# Side-chain changes in a minibinder against a Methyloligella enzyme

An aspartate in a loop, next to an arginine, marks one edge of this binding site, which otherwise lies mainly on strands that mix valines with charged residues. The target is a bifunctional aldehyde dehydrogenase/enoyl-CoA hydratase from Methyloligella, possibly just one domain of it, and the binder is a helical protein of 74 residues. All structures and binding changes described here are computational predictions, not observations.

Target: MSGDESKVGEKGQHSQGSPKATDFYLEDLSVGQTFRTGEHRMEADEIKRFAQQFDPQVFHTDETGAAESFFGELVASGWHTGSVTMRLLVESRWLADGFIGSRIDVTWPQAVKPGDRLHAEGVIVDIENSKSRPERGRVTVDVRTLNQRDEVVQRMTTTLLVHRRPAR

Starting binder: MKRIATKEEIKEMIKSILREAEDPERVTVVEMFEAVQALAKKRGLEVDPRLLYRIIVDEGLLEKQKEVAEEAKQ

The two are predicted to dock like this:
């Protein structure tokens, strides 16, 4: 046993962007198909700006107050991690319809700290073709947002509405 | 025509992949998914991706085996 599979866990650059931007439709997708995004570095200033607007808790807005908080240091809002994840998914440009979600299940197994470099990986876990609306289906994906140590900082399971290519 | 890997064969492939990994703690769900499919192909097996996902994620085998592999290195 040698060659390709012996390198699991080897860490090089994450993929150089997505495969070329493509308009993937329902018929292009398969259960078990995987995808990856680019990276985003979470800066302290952006963590505080996001939190000031959307989640103004002390441990997301102020280093001094955060040091005395439950987390012990400044950490990003989970909603900020989710927003960055969606940006990374959109920038990967793999779905023609964009990301039209009907249901999202999200957890934050650990916090994101200033300077963390985030990327996302995902796998298609289910495709359900609509019997009554044959032009579309529901695609369930498991998306993991990882830091630079490949630790999961967000897990998102979501069901997306995906169309077949329009008829001519 | 390729035979479909059994649940026990998939579990063995996961364990084997982690034994050979440089850093088992950093193997991601997606990396394991891809590695099992690649190893199965090399062995002339096909893998049901729904079963693979259930084993890795719903049954938590990847995280359980990482704990075993980490303890063995101590």

Each trial changes binder residues in the running best, initially the starting binder.

## Trial 1

The changes are E20M, E34D, A35L and R50K. E20 grazes target S6, and A35 rests on target V8. E34 hydrogen-bonds to target T34 and pairs with R36, while R50 lies against target V31 and pairs with D126.

Relative to the running best, predicted binding deteriorates. D34 and K50 preserve their salt bridges, and binder Q37 gains a hydrogen bond to the target G32 backbone, but M20 and L35 make no lasting contact. Lost packing or less suitable salt-bridge geometry may be responsible.

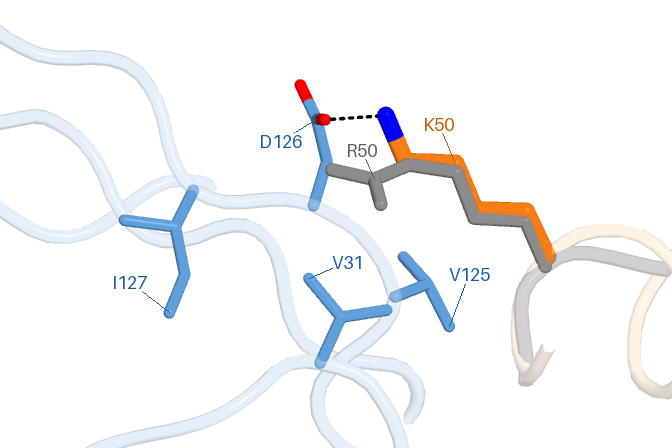
R50K near target V31 and D126, with the old side chain gray, the new one orange and target residues blue. These views use one predicted model apiece and draw its polar contacts as dashes; only those that persist from model to model count as bonds in the text.

## Trial 2

This trial combines T6S, V29L, E31T and F33M. T6 is off the interface, V29 meets target R144, and F33 covers target G32 and V123. E31 pairs with target K11 but sits near the like charge of E121.

Versus the running best, the variant is predicted to bind better, and all four changes carry forward. The pose shifts: L29 still meets target R144, M33 retains V123, T31 only brushes R36 and E121, and binder P49 gains target G32. Relief of repulsion may help, although that close approach of charges also disappears in trial 1 without a net gain.

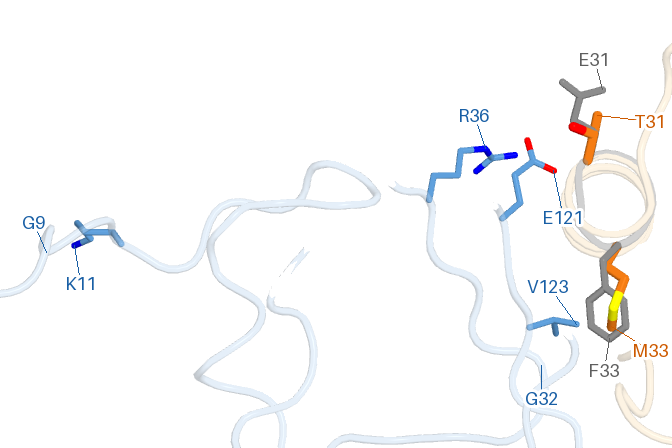
E31T and F33M with target K11, G32, R36, E121 and V123.

## Trial 3

Next come R26E, L29A, T31F and V57A. R26 forms a salt bridge with target D150 and hydrogen bonds to the backbone of Q148 and R149. L29 leans on target R144, while T31 and V57 make only glancing contacts.

The variant is predicted to be strongly affinity-lowering and has no reliable docked position. A glutamate facing target D150 would turn attraction into repulsion, and A29 offers less packing surface.

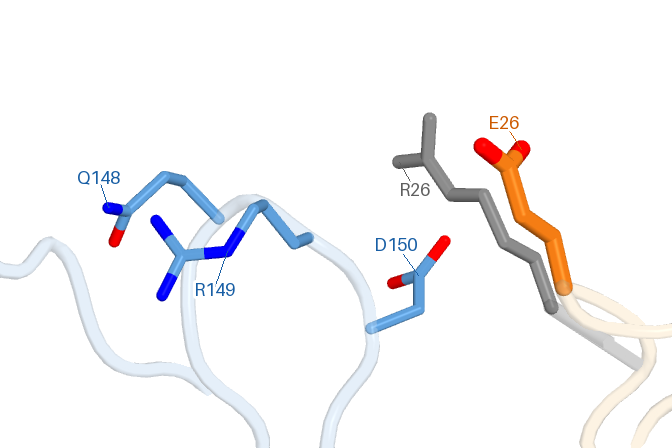
R26E beside target Q148, R149 and D150.

## Trial 4

Consider R26D, V30T, E34W and R50M. R26, E34 and R50 form salt bridges with target D150, R36 and D126, respectively, and V30 nestles against target T34, E121 and G122.

Together the changes greatly hurt predicted binding, leaving the placement uncertain. None of the replacements can restore those salt bridges, which probably matters on so charged a surface.

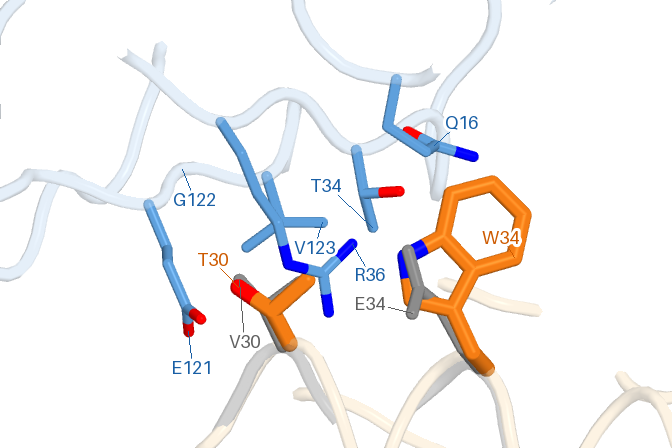
E34W and V30T, overlaid on the earlier pose, near target T34, R36, E121 and G122.

## Trial 5

The binder is modified through K2L, I55L, D58E and L61M, none at a position in steady contact with the target.

Predicted affinity holds about level, and the running best stays. The new residues also remain off the interface, which likely explains the tolerance.

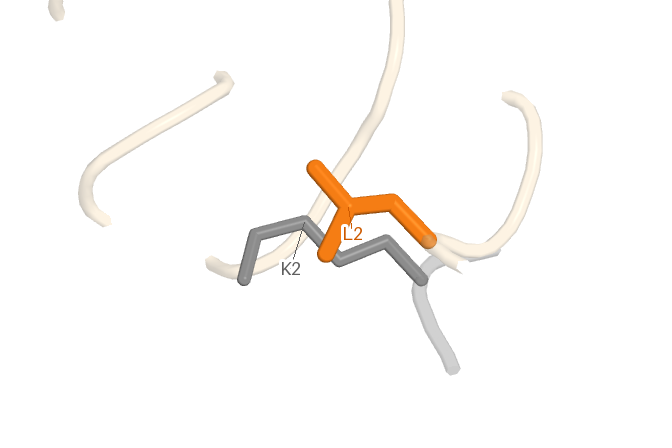
K2L, with no target residue near enough to draw.

## Trial 6

The changes are R26N, V30I, T31N and E34K. R26 grips the target loop at D150, V30 sits over target G122, T31 skims R36 and E121, and E34 engages T34 and R36.

Computed binding deteriorates sharply. I30 extends its packing to target V123, but N26 only grazes the loop and N31 loses contact. K34 still touches target T34, without the hydrogen bond or the salt bridge to R36. The lost polar interactions appear to outweigh any added packing.

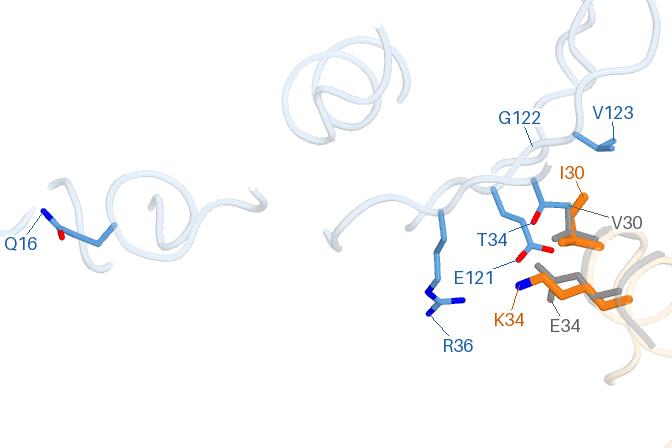
V30I and E34K near target T34, R36, G122 and V123.

## Trial 7

This trial joins R26F, E34R, R50Y and Y53L. The first three replace the partners of target D150, R36 and D126. Y53, in helix 3, lies across target V123 and V125 and hydrogen-bonds to D142.

The variant is expected to bind far worse than the running best, and no dependable pose emerges. R34 would bring positive charge toward target R36, while the other replacements give up the charges or hydroxyl that suit the target's aspartates.

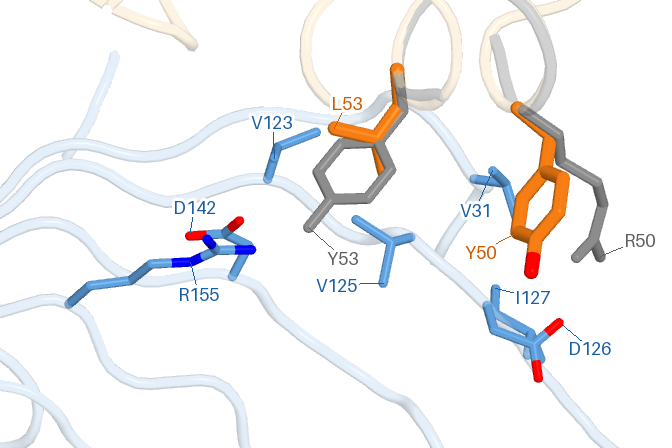
R50Y and Y53L, overlaid on the earlier pose, near target V31, V123, D126 and D142.

## Trial 8

Here the changes are T28F, L29V, E34Y and P49Q. T28 hydrogen-bonds to target E121 and rests against L146 and D150. L29 contacts target R144, E34 pairs with R36, and P49 touches V31 and G32.

The prediction marks the set as strongly affinity-lowering, with no trustworthy placement. Valine already serves at position 29 in the starting binder, so suspicion falls more on the other changes, particularly the bulky rings replacing polar partners.

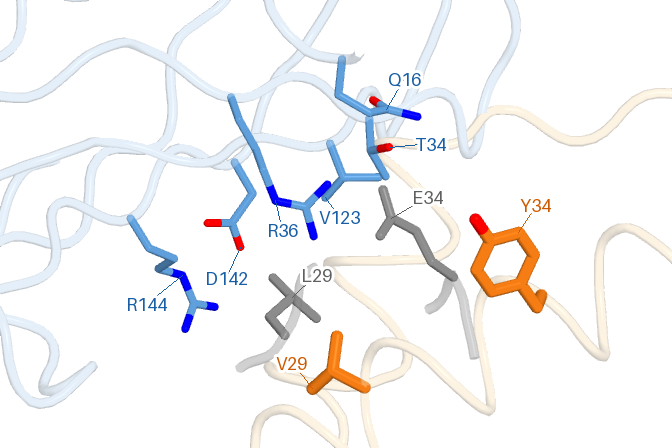
E34Y and L29V, overlaid on the earlier pose, near target T34, R36 and R144.

## Trial 9

Consider R26K, T31Q, E34N and Y53F. R26 pairs with target D150, T31 lightly touches R36 and E121, E34 bonds to T34 and R36, and the Y53 hydroxyl bonds to D142.

The combination does large harm to modelled binding. K26 keeps only its packing against target R149, Q31 grazes E121, and N34 grazes T34. F53 preserves the ring contacts but lacks the hydrogen bond. Similar-looking side chains thus seem insufficient: lysine has arginine's charge, but not its broad array of hydrogen-bond donors.

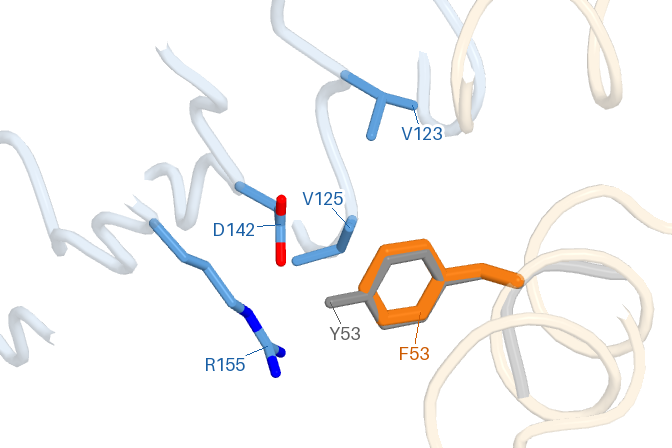
Y53F among target V123, V125, D142 and R155.

## Trial 10

The binder receives R26H, L29Y, R50K and V57P. R26 holds the target D150 loop, L29 meets R144, R50 pairs with D126, and V57 skims D142, R144 and R155.

Predicted affinity falls steeply. H26 touches target R149 and D150 without the former polar bonds, and P57 loses contact. Y29 and K50 keep their partners, and binder D58 gains salt bridges to target R144 and R155. These apparently cannot offset the weaker hold on the loop or a possible proline distortion of helix 3.

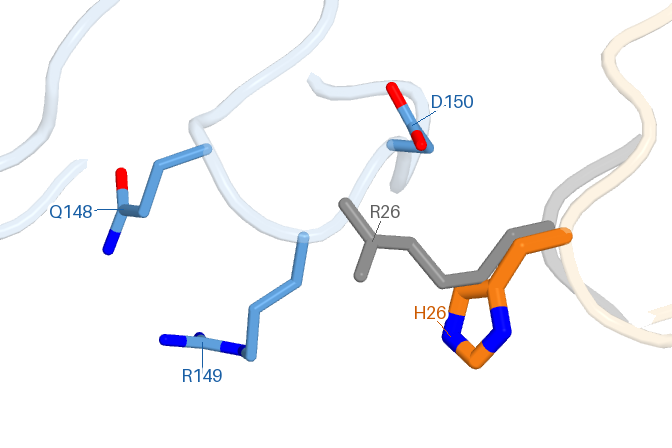
R26H beside target Q148, R149 and D150.

## Trial 11

The changes are M1S, M32A, Q37F and I56L, all replacing residues without a stable target contact.

Relative to the running best, predicted binding improves, and all four are retained. F37 brushes target G32, while the others stay off the interface. These contacts do not explain the gain; an effect on the binder's own helix packing is possible.

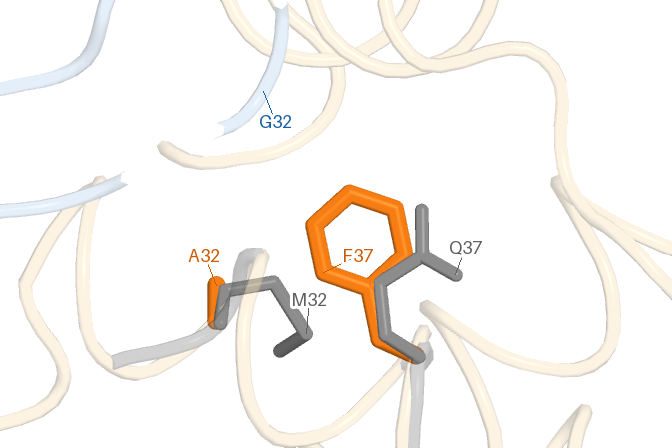
Q37F and M32A, shown with target G32.

## Trial 12

This trial alters helix 2 with L29E, V30T, M33A and F37L. L29 rests on target R144, V30 on T34, E121 and G122, and M33 on V123, while F37 grazes G32.

Against the new running best, the variant is predicted to bind far worse and cannot be placed with confidence. Although E29 could in principle pair with target R144, the set thins the helix's nonpolar face, which may be needed to seat it on the strands.

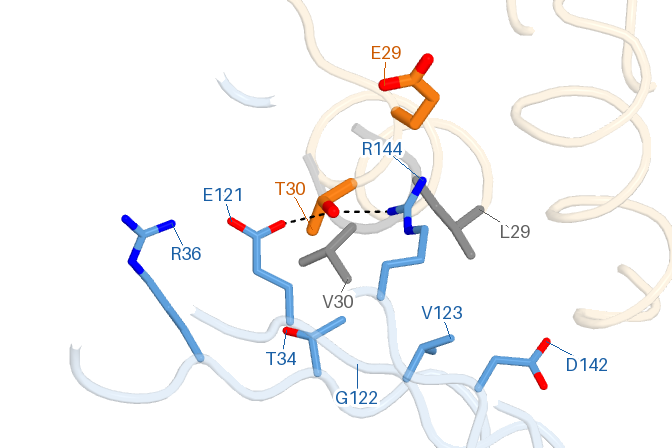
V30T and L29E near target T34, E121, G122 and R144.

## Trial 13

Next are R26I, E34V, F37L and R50H. R26, E34 and R50 still pair with target D150, R36 and D126, and F37 lightly touches target G32.

The variant is computed to be strongly affinity-lowering, with its docking unresolved. Isoleucine and valine cannot form salt bridges, and histidine is short and mostly neutral, so lost charge pairing is a likely cause.

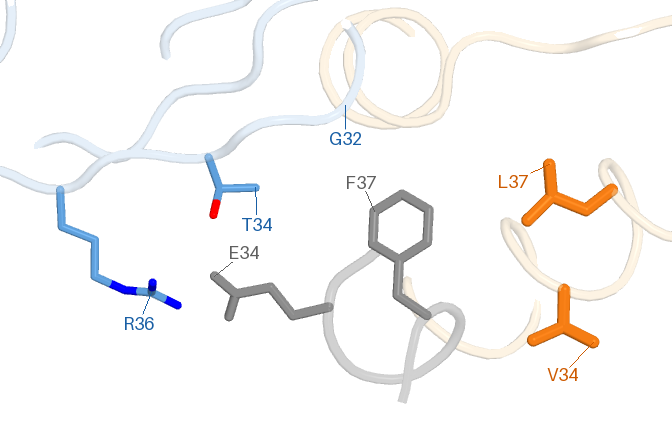
E34V and F37L, overlaid on the earlier pose, near target G32, T34 and R36.

## Trial 14

Consider V30T, E34R, R50H and V57E. V30 sits over target G122, E34 pairs with R36, R50 pairs with D126, and V57 skims R144 and R155.

Predicted binding suffers greatly, and no convincing pose results. Binder R26 is unchanged, so it is evidently not enough alone. Charge reversal opposite target R36 and the loss of a good partner for D126 plausibly contribute.

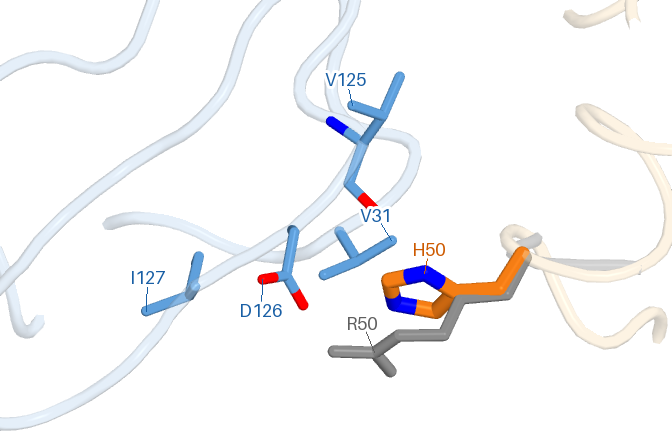
R50H, overlaid on the earlier pose, near target V31 and D126.

## Trial 15

The binder is modified through R26S, L29V, M33F and Y53H. R26 binds the target D150 loop, L29 contacts R144, and M33 contacts V123. Y53 covers target V123 and V125 and hydrogen-bonds to D142 and R155.

Expected affinity drops markedly, and the binding position is uncertain. V29 and F33 restore starting residues, making the shorter reach of S26 and H53 the likelier explanation.

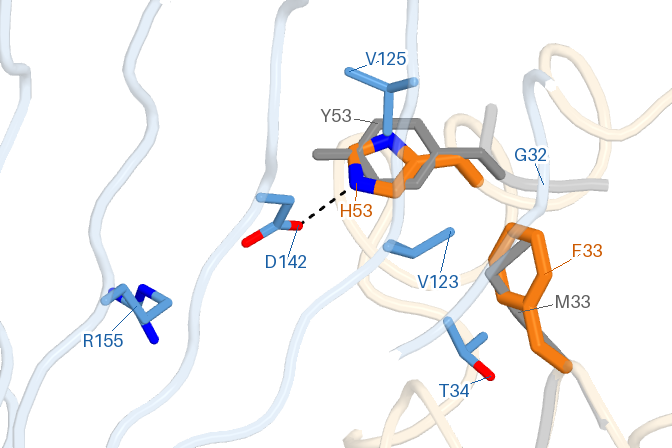
Y53H and M33F near target G32, V123, D142 and R155.

## What the predictions favor

The best design overall comes from trial 11 and carries M1S, T6S, V29L, E31T, M32A, F33M, Q37F and I56L. It is predicted to bind better than the start, with a confidently modelled interface.

Final binder: SKRIASKEEIKEMIKSILREAEDPERVTLVTAMEAVFALAKKRGLEVDPRLLYRILVDEGLLEKQKEVAEEAKQ

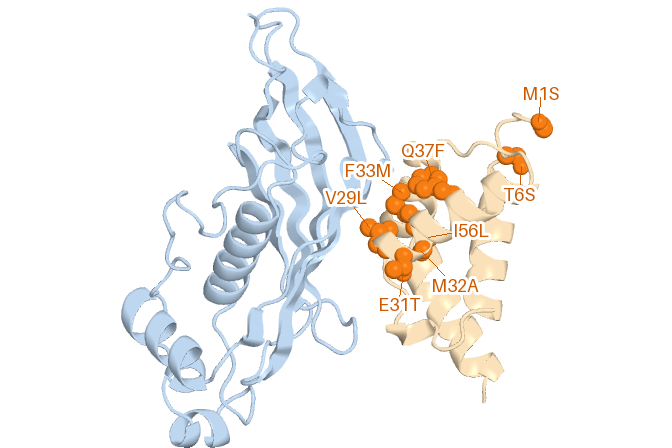
The final complex, with the target pale blue, the binder pale orange and side chains that differ from the start as orange spheres.

Because every trial combines changes, individual preferences remain inferences. The predictions favor long, charged side chains opposite the target's charges: binder R26 for target D150 and the neighboring backbone, E34 for R36 and T34, and R50 for D126. They also favor hydroxyl-bearing residues, with T28 bonding to target E121 and Y53 bonding to D142 and R155 while its ring covers V123 and V125.

Nonpolar packing completes the interface, with binder L29 against target R144, a compact V30 over G122, M33 on V123, and P49 on V31 and G32. A small neutral residue at binder position 31 accompanies a predicted gain. The predictions argue against reversing or removing the paired charges, swapping R26 even for lysine, dropping the hydroxyls of T28 or Y53, and thinning the nonpolar face of helix 2.